User: How does an antibody grip a surface made largely of polar side chains and exposed backbone, with scattered charges and hydrophobic patches? The site is on the phytocyanin domain of Arabidopsis thaliana Uclacyanin-3.

Target: ATFKVGDISGWTSNLDYTVWLTGKTFRVGDTLEFVYGLSHSVSVVDKAGYDNCDSSGATQNFADGDTKIDLTTVGTMHFLCPTFGHCKNGMKLAVPVLA

Starting Fv: VH: EVQLVESGGGLVQPGGSLRLSCAASGFTLKNFIMNWVRQAPGKGLEWVGEIRNRSRIPTTHYAESVKGRFTISRDDSKNSLYLQMNSLKTEDTAVYYCARLVVGPPETPGGTVFKAPWGQGTTVTVSS VL: DIVMTQTPLSLSVTPGQPASISCKSSQSLLDRFGDINLNWVLQKPGQSPQRLIYEASNRDSGVPDRFSGSGSGTDFTLKISRVEAEDVGVYYCMQFLSLTTFGQGTKLEIK

Backbone model:
């Protein structure tokens, strides 16, 4: 399945993504879709980067306004917007992925 | 380090063709909106066109002044952007830049630097 | 197409004095996510353009605090509180809400 991150609100600052995660189960083979204005971007980071809002170790970076990322590995994937102030204001997402 | 390097400019006669290249390093080019921008001698900046993925499909858009004559493409394996210019006119004479027009600086120094890099430009002269 | 109109097209400023540049768009640059799709770009003599201000009011990394941007909707302003010799060049506003459009540019000179 494809999950639209934040549903109609999309990938934006000031949205509580822990609320968006509630009641959802993500499995290998699912896809996340991030839809956003071009002031934002998507960085795939490890847990330390996620916790510290630090994209310096990001494995992937996207800024095309409509980003799809496949969930291919069991475990928690971490995402953030690296733009100054955005991640610390809540523009981050930790997604547990099941088999 | 994020870098863009244009090449392929030169002198060409009206009605001719030329292909510009832009080599990107320090980022995965297909994940970003990439632009061609030109500047005629003594004039301002003029957007030429863009390429981006929309739902993983490469999509292009062009300024009306070049639509039908210019084609933007990219080669993901070479991390390179191209501008094919056909049916060139004297008013196409300009310095051509490739550019990433991207959001603001990252939270952390040394992190992913989303500066809006512009290349140094490559000059195209269309003249008899 | 969104039209971007800059005024003035040329400024000549005594060092240490303020400068102000206006940019007006033909339609609101506020997107459906609440973000303002307006940047300011500076092209210094003999150089490639460089971003100065993003999202109307945020300074890019390394930009001095004498530069400030403001505005929303269709009316935007770039201010330099005290112009220095290094500030000479052409200033462009640009929108990225619908494709990309630059203003005509404002040439800043020291008199």
């Amino acid at each position: 399945a494809t999950f639209k991150v934040g549903d109609i609100s999309g990938w934006t600052s000031n949205l509580d993504y822990t609320v968006w995660l509630t009641g959802k189960t993500f499995r290998v083979g699912d896809t996340l879709e991030f839809v956003y204005g071009l002031s934002h971007s998507v960085s795939v980071v490890d847990k330390a980067g996620y916790d510290n809002c630090d994209s310096s170790g990001a494995t992937q970076n996207f800024a095309d306004g409509d980003t799809k990322i496949d969930l291919t590995t069991v475990g928690t994937m971490h995402f953030l917007c690296p733009t100054f102030g955005h991640c610390k204001n809540g523009m981050k997402l930790a997604v547990p992925v099941l088999a | 380090e994020v870098q863009l390097v244009e090449s392929g400019g030169g002198l060409v006669q009206p009605g001719g063709s030329l292909r510009l290249s832009c080599a990107a390093s320090g980022f995965t080019l297909k994940n970003f909106i990439m632009n061609w921008v030109r500047q005629a001698p003594g004039k301002g900046l003029e957007w030429v066109g863009e390429i981006r993925n929309r739902s993983r499909i490469p999509t292009t858009h062009y300024a009306e002044s070049v639509k039908g004559r210019f084609t933007i493409s990219r080669d993901d394996s070479k991390n390179s952007l191209y501008l094919q210019m056909n049916s060139l006119k004297t008013e196409d004479t300009a310095v051509y830049y490739c550019a990433r027009l991207v959001v603001g600086p990252p939270e952390t120094p040394g992190g992913t630097v989303f500066k809006a890099p512009w290349g140094q430009g490559t000059t195209v002269t269309v003249s008899s | 197409d969104i039209v971007m109109t800059q005024t003035p097209l040329s400024l000549s400023v005594t060092p240490g004095q303020p400068a102000s540049i206006s940019c007006k768009s033909s339609q609101s640059l506020l997107d459906r996510f609440g973000d303002i799709n307006l940047n300011w770009v500076l092209q210094k003599p003999g150089q490639s353009p460089q971003r100065l201000i993003y999202e109307a009011s945020n300074r890019d990394s390394g930009v001095p605090d004498r530069f400030s941007g403001s505005g929303s909707g269709t009316d935007f302003t770039l201010k330099i509180s005290r112009v220095e010799a290094e500030d000479v060049g052409v200033y462009y506003c640009m929108q990225f809400l619908s494709l990309t459009t630059f203003g005509q540019g404002t040439k800043l000179e020291i008199k």

Expert: It has to replace the hydrogen bonds those groups make with water, pair the charges and cover the hydrophobic patches. Nothing here is measured; structures and outcomes alike are computed predictions. HC and LC mark the antibody's heavy and light chains, each numbered sequentially, and the baseline is the best design so far.

User: Keep, cut or indifferent: N to W aside, N to L at HC position 31 with P to Y at HC 105?

Expert: Cut; predicted binding worsens greatly. Leucine cannot make HC N31's side-chain hydrogen bond to the backbone of target N61, while HC Y105 retains the backbone bond to target F84. The lost amide is a plausible cause, though neither edit is isolated.

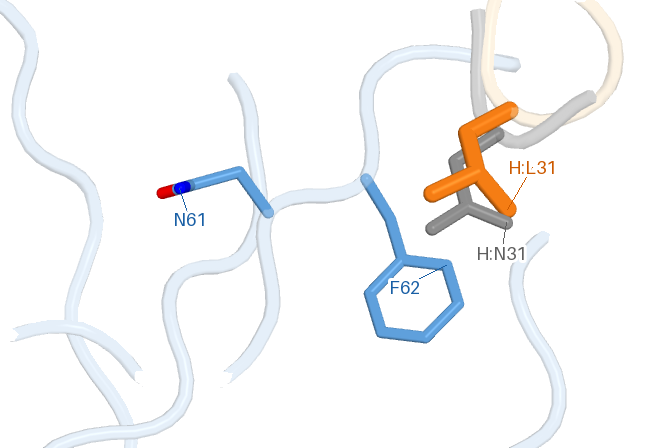
N to L at HC 31 beside target N61 and F62, with the old side chain gray, the new orange and target residues blue. Each close-up shows one of several predicted models, with close polar atoms joined by dashes; some don't hold up in repeat predictions, and the text doesn't count them.

User: Does P to K at HC position 106, with T to N at HC 112, improve affinity?

Expert: No, predicted affinity is steady. Lysine, like proline, only grazes target S55 and P82, and neither residue at HC 112 makes lasting contact.

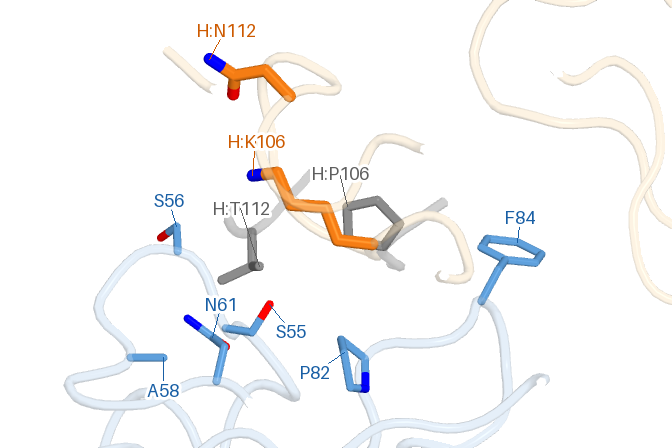
P to K at HC 106 and T to N at HC 112, with target S55, S56 and P82.

User: Tighter, looser or the same for I to H at HC position 33 and G to Q at HC 110?

Expert: About the same, as modelled. Histidine still rests against target L38, trading packing on target D64 for a backbone bond to target A63. HC Q110 reaches target S56, with no evident net benefit.

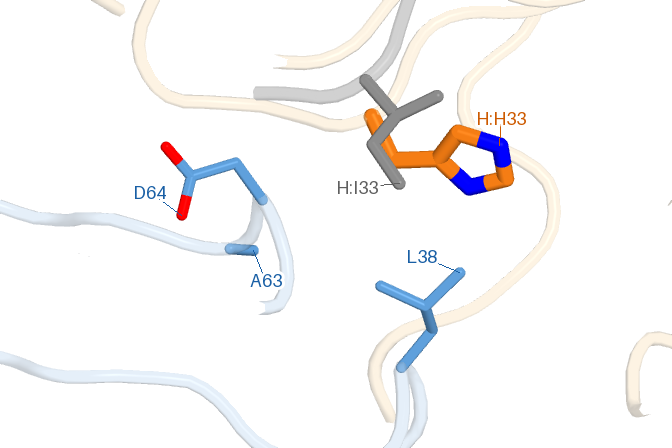
I to H at HC 33, with target L38, A63 and D64.

User: What happens with V to F at HC position 103 and P to F at HC 106?

Expert: Predicted binding stays put. HC F106 settles against target P82, which proline only brushes, while HC F103 remains marginal, like the valine.

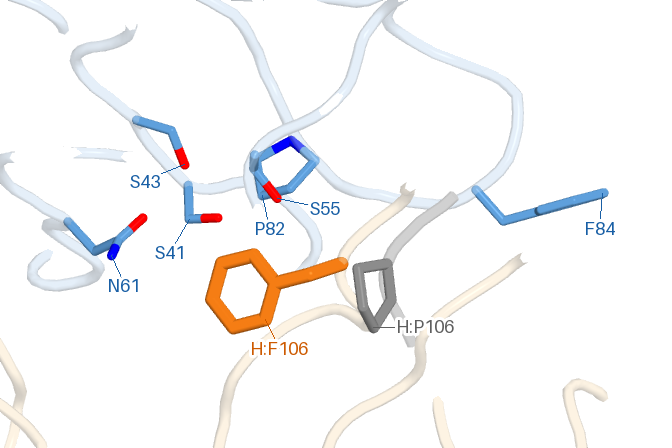
P to F at HC 106, with target S55, P82 and F84.

User: Should S to G at HC position 55 and T to E at HC 112 go into affinity maturation?

Expert: Yes; they boost predicted binding, and both enter the baseline. Serine hardly engages the target, whereas HC G55 forms a backbone hydrogen bond with target D66. Glycine's flexibility may let the loop approach that strand. HC 112 still has no stable contact, so its share is unclear.

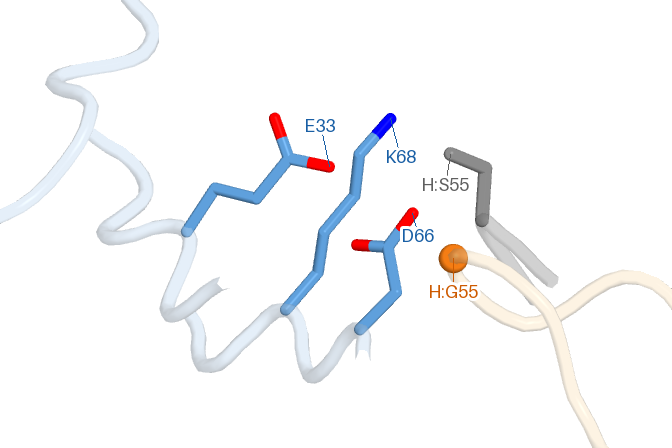
S to G at HC 55, with target E33, D66 and K68.

User: True or false: G to S at HC position 55 with P to N at HC 105 outperforms the baseline.

Expert: False, it is predicted to underperform. Serine bonds to target K68 but gives up the backbone bond to target D66. HC N105 loses proline's backbone bond to target F84, and nearby HC E107 loses bonds too, suggesting a displaced loop.

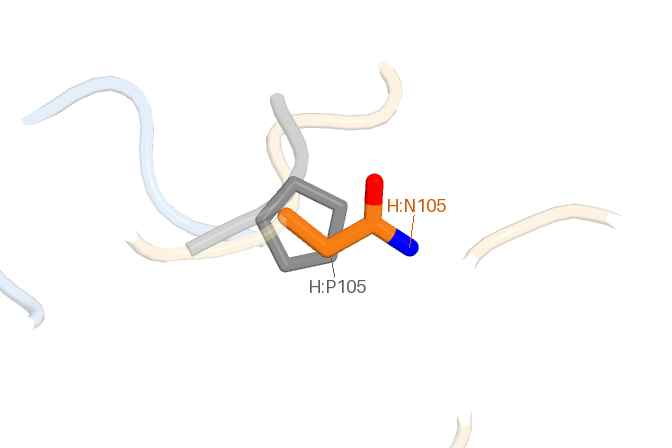
P to N at HC 105, with no target residue close enough to draw.

User: What is your call on G to Q at HC position 55 with V to Y at HC 102?

Expert: Keep; predicted binding improves slightly, making this the baseline. Glutamine replaces glycine's backbone pairing with hydrogen bonds to target D66 and K68. Tyrosine lies against target L38 as valine does, perhaps covering it more fully.

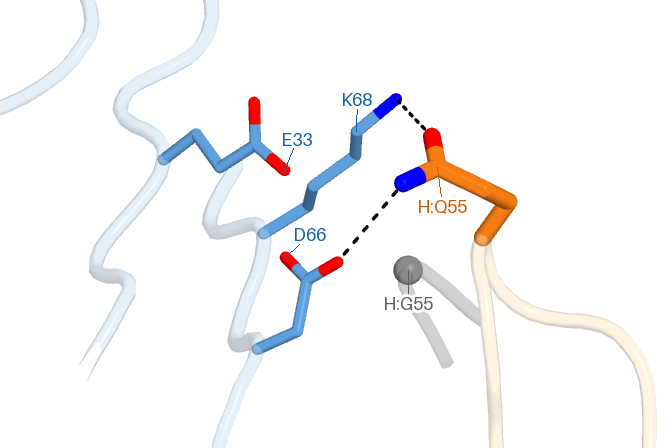
G to Q at HC 55, with target E33, D66 and K68.

User: Does affinity improve with R to K at HC position 56 and N to I at LC 58?

Expert: No, computed affinity drops. Lysine preserves the salt bridge to target D70 but loses the hydrogen bond to target K68's backbone. Arginine's longer, forked side chain probably serves both partners better. LC 58 has no stable contact either way.

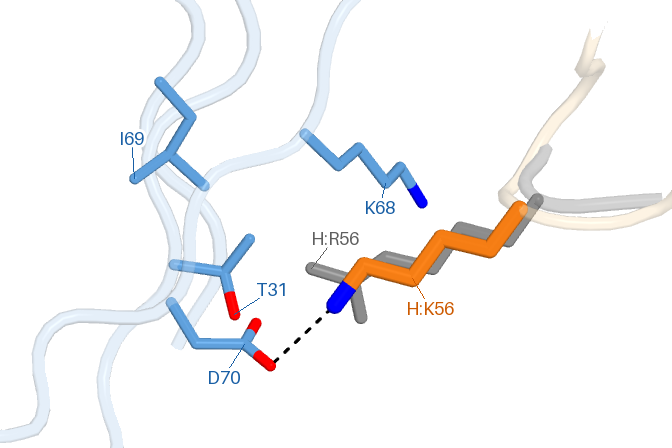
R to K at HC 56, with target K68, I69 and D70.

User: Give a verdict on N to L at HC position 31 with F to Y at LC 33.

Expert: Much looser, by prediction. Leucine again forfeits the bond to target N61's backbone. LC Y33 keeps the packing along target V35, Y36 and G37 and adds hydrogen bonds to target T12 and N14, so suspicion falls on the leucine.

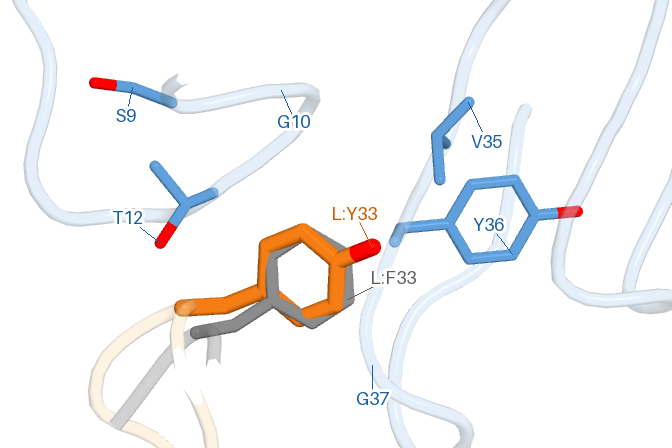
F to Y at LC 33, with target T12, V35, Y36 and G37.

User: Suppose Y to V at HC position 102 comes with N to I at LC 58. What happens?

Expert: Predicted binding decreases sharply. Valine still meets target L38, but HC V103 leaves target A63 and HC G104 loses its backbone bond to target S39. Tyrosine may brace this loop, although LC I58, now skimming target F84, could share the blame.

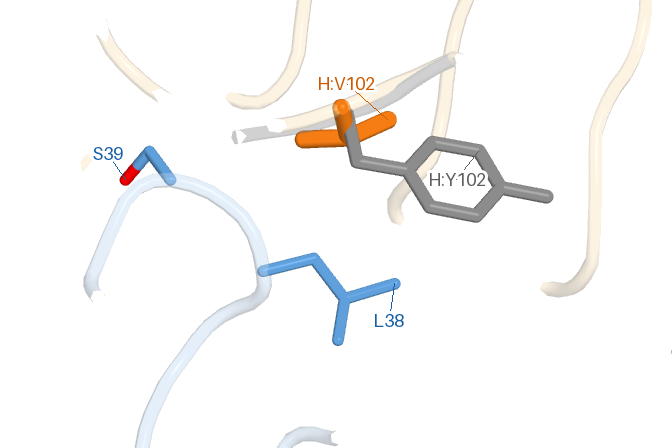
Y to V at HC 102, with target L38 and S39.

User: Do Q to G at HC position 55 and G to S at HC 111 belong in affinity maturation?

Expert: Yes; modelled binding strengthens, and both join the baseline. Glycine exchanges glutamine's hydrogen bonds for the backbone pairing with target D66, now with HC Y102 present. HC 111 goes from no stable contact to just brushing target S55, so glycine seems the likelier contributor.

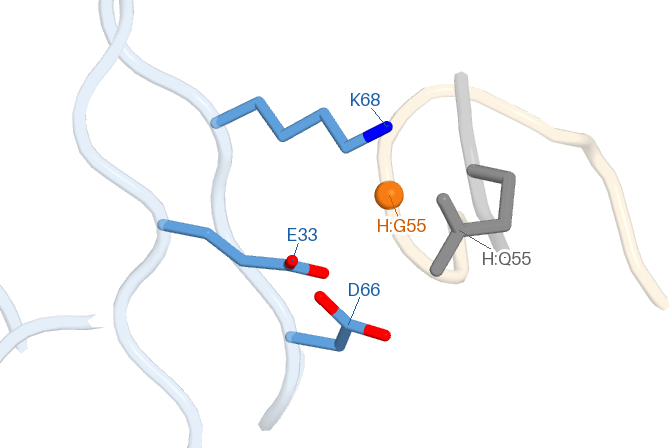
Q to G at HC 55, with target E33, D66 and K68.

User: True or false: R to K at HC position 56 with G to P at HC 104 beats the baseline.

Expert: False, it is expected to bind less well. Lysine again misses target K68's backbone. Proline gains packing on target S39, H40, S41 and T83 but loses glycine's backbone bond to that S39, possibly because proline has no amide hydrogen to donate.

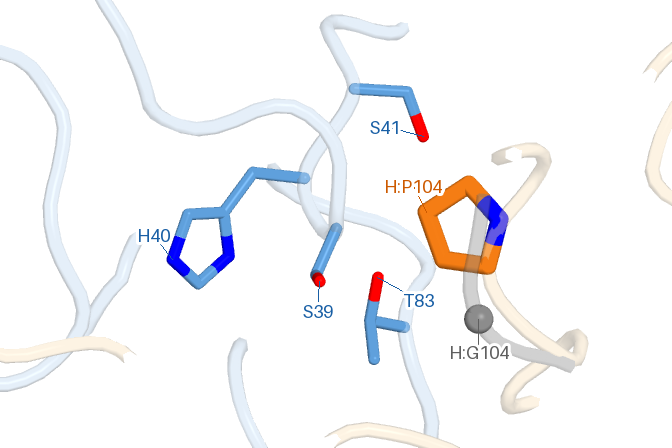
G to P at HC 104, with target S39, H40, S41 and T83.

User: Keep, cut or indifferent: E to D at HC position 107 with S to G at HC 111?

Expert: Indifferent; predicted binding is flat. The shorter acid loses the salt bridge to target K88 but holds on to target P82, F84 and G85, suggesting that the bridge is dispensable. HC 111 stays at the fringe.

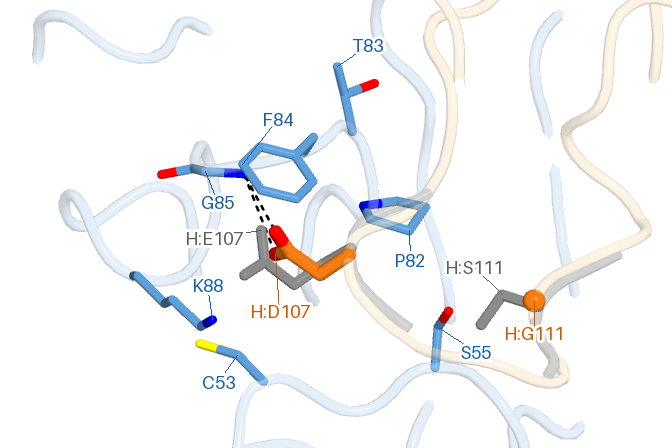
E to D at HC 107 and S to G at HC 111, with target S55, P82, F84, G85 and K88.

User: Does G to D at HC position 55, with V to I at HC 113, raise affinity?

Expert: No, predicted affinity drops slightly. Aspartate swaps the backbone bond to target D66 for a salt bridge to target K68, while HC R56 loses hold of that lysine. HC I113 also lacks valine's packing against target N61.

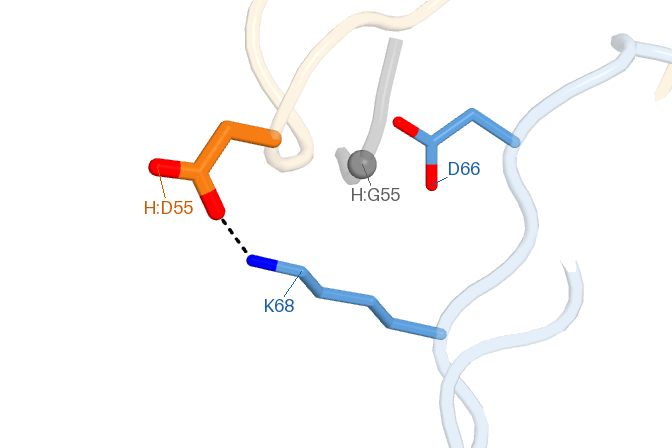
G to D at HC 55, with target D66 and K68.

User: Tighter, looser or the same for R to I at HC position 56 with F to I at HC 114?

Expert: Far looser, as computed. Neither isoleucine makes lasting contact, so arginine's grip on target K68 and D70 disappears along with phenylalanine's packing on target S41, N61 and P82. The two costs cannot be separated here.

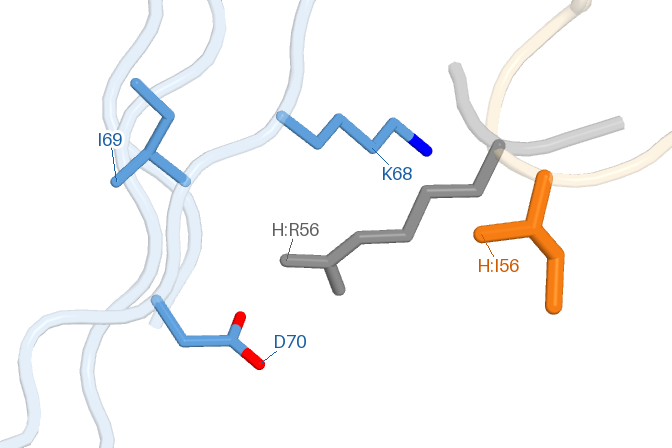
R to I at HC 56, with target K68, I69 and D70.

User: What follows from R to K at HC position 52 with P to W at HC 106?

Expert: Predicted binding decreases steeply. Lysine loses arginine's faint contact with target L38 and D64. Tryptophan presses on target N61 and P82, more contact than proline makes, but backbone bonds from HC I33 to target A63 and HC G55 to target D66 vanish. The bulky ring may shift how the antibody sits.

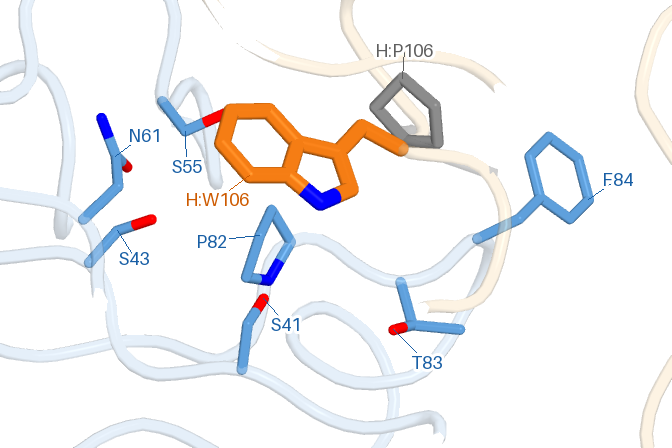
P to W at HC 106, with target N61, P82 and F84.

User: Should F to L at HC position 114 and R to T at LC 32 go into affinity maturation?

Expert: Optional; predicted binding seems unaffected, and the baseline stands. Leucine keeps the contact with target P82 while releasing target S41 and N61, so a smaller hydrophobe may suffice. Threonine drops arginine's bond to target I8's backbone at no apparent net cost.

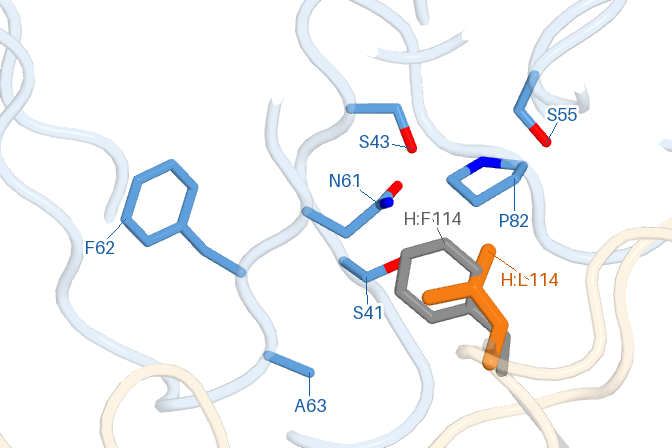
F to L at HC 114, with target S41, N61 and P82.

User: True or false: R to E at HC position 56 with E to N at LC 55 outperforms the baseline.

Expert: False, it is predicted to underperform. Glutamate puts a negative charge beside target D70, turning a salt bridge into likely repulsion. LC N55 keeps the hydrogen bond to target S39 but loses the packing there.

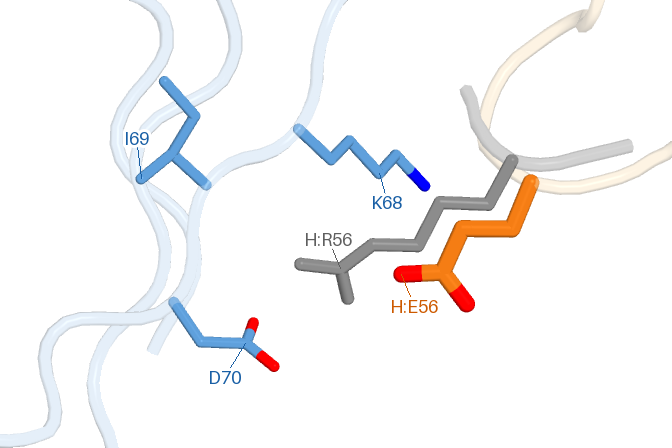
R to E at HC 56, with target K68, I69 and D70.

User: Which design is best overall?

Expert: The one carrying S to G at HC 55, V to Y at HC 102, G to S at HC 111 and T to E at HC 112. It is predicted to bind far better than the start, with a confidently modelled interface.

Final Fv: VH: EVQLVESGGGLVQPGGSLRLSCAASGFTLKNFIMNWVRQAPGKGLEWVGEIRNRGRIPTTHYAESVKGRFTISRDDSKNSLYLQMNSLKTEDTAVYYCARLYVGPPETPGSEVFKAPWGQGTTVTVSS VL: DIVMTQTPLSLSVTPGQPASISCKSSQSLLDRFGDINLNWVLQKPGQSPQRLIYEASNRDSGVPDRFSGSGSGTDFTLKISRVEAEDVGVYYCMQFLSLTTFGQGTKLEIK

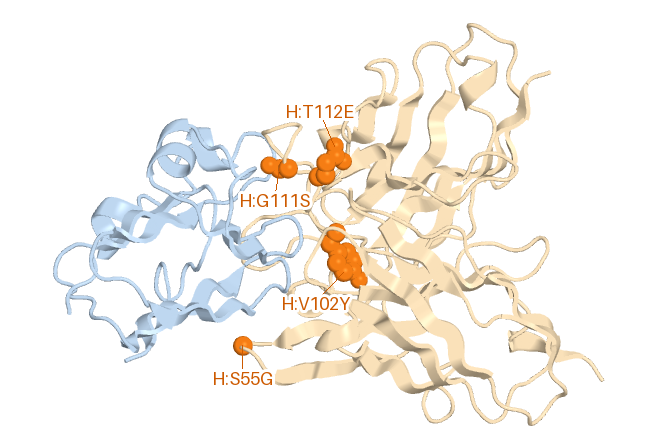
The whole final complex, with the target pale blue, the binder pale orange and side chains that differ from the start as orange spheres.

User: What does this target want from a binder?

Expert: The predictions favor partners for its exposed backbone, though paired edits make each assignment an inference. They point to asparagine at HC 31 for target N61, glycine at HC 55 for target D66, and arginine at HC 56 to span target K68's backbone and target D70's charge. HC G104 and P105 supply backbone bonds to target S39 and F84, and either acid at HC 107 reaches target G85.

For packing, they favor tyrosine at HC 102 against target L38 and phenylalanine or leucine at HC 114 against target P82, with LC F33 lying along target V35 to G37. They argue against leucine at HC 31, against lysine, isoleucine or glutamate at HC 56, and against extra packing that comes at the expense of backbone bonds, as in the designs with proline at HC 104 or tryptophan at HC 106.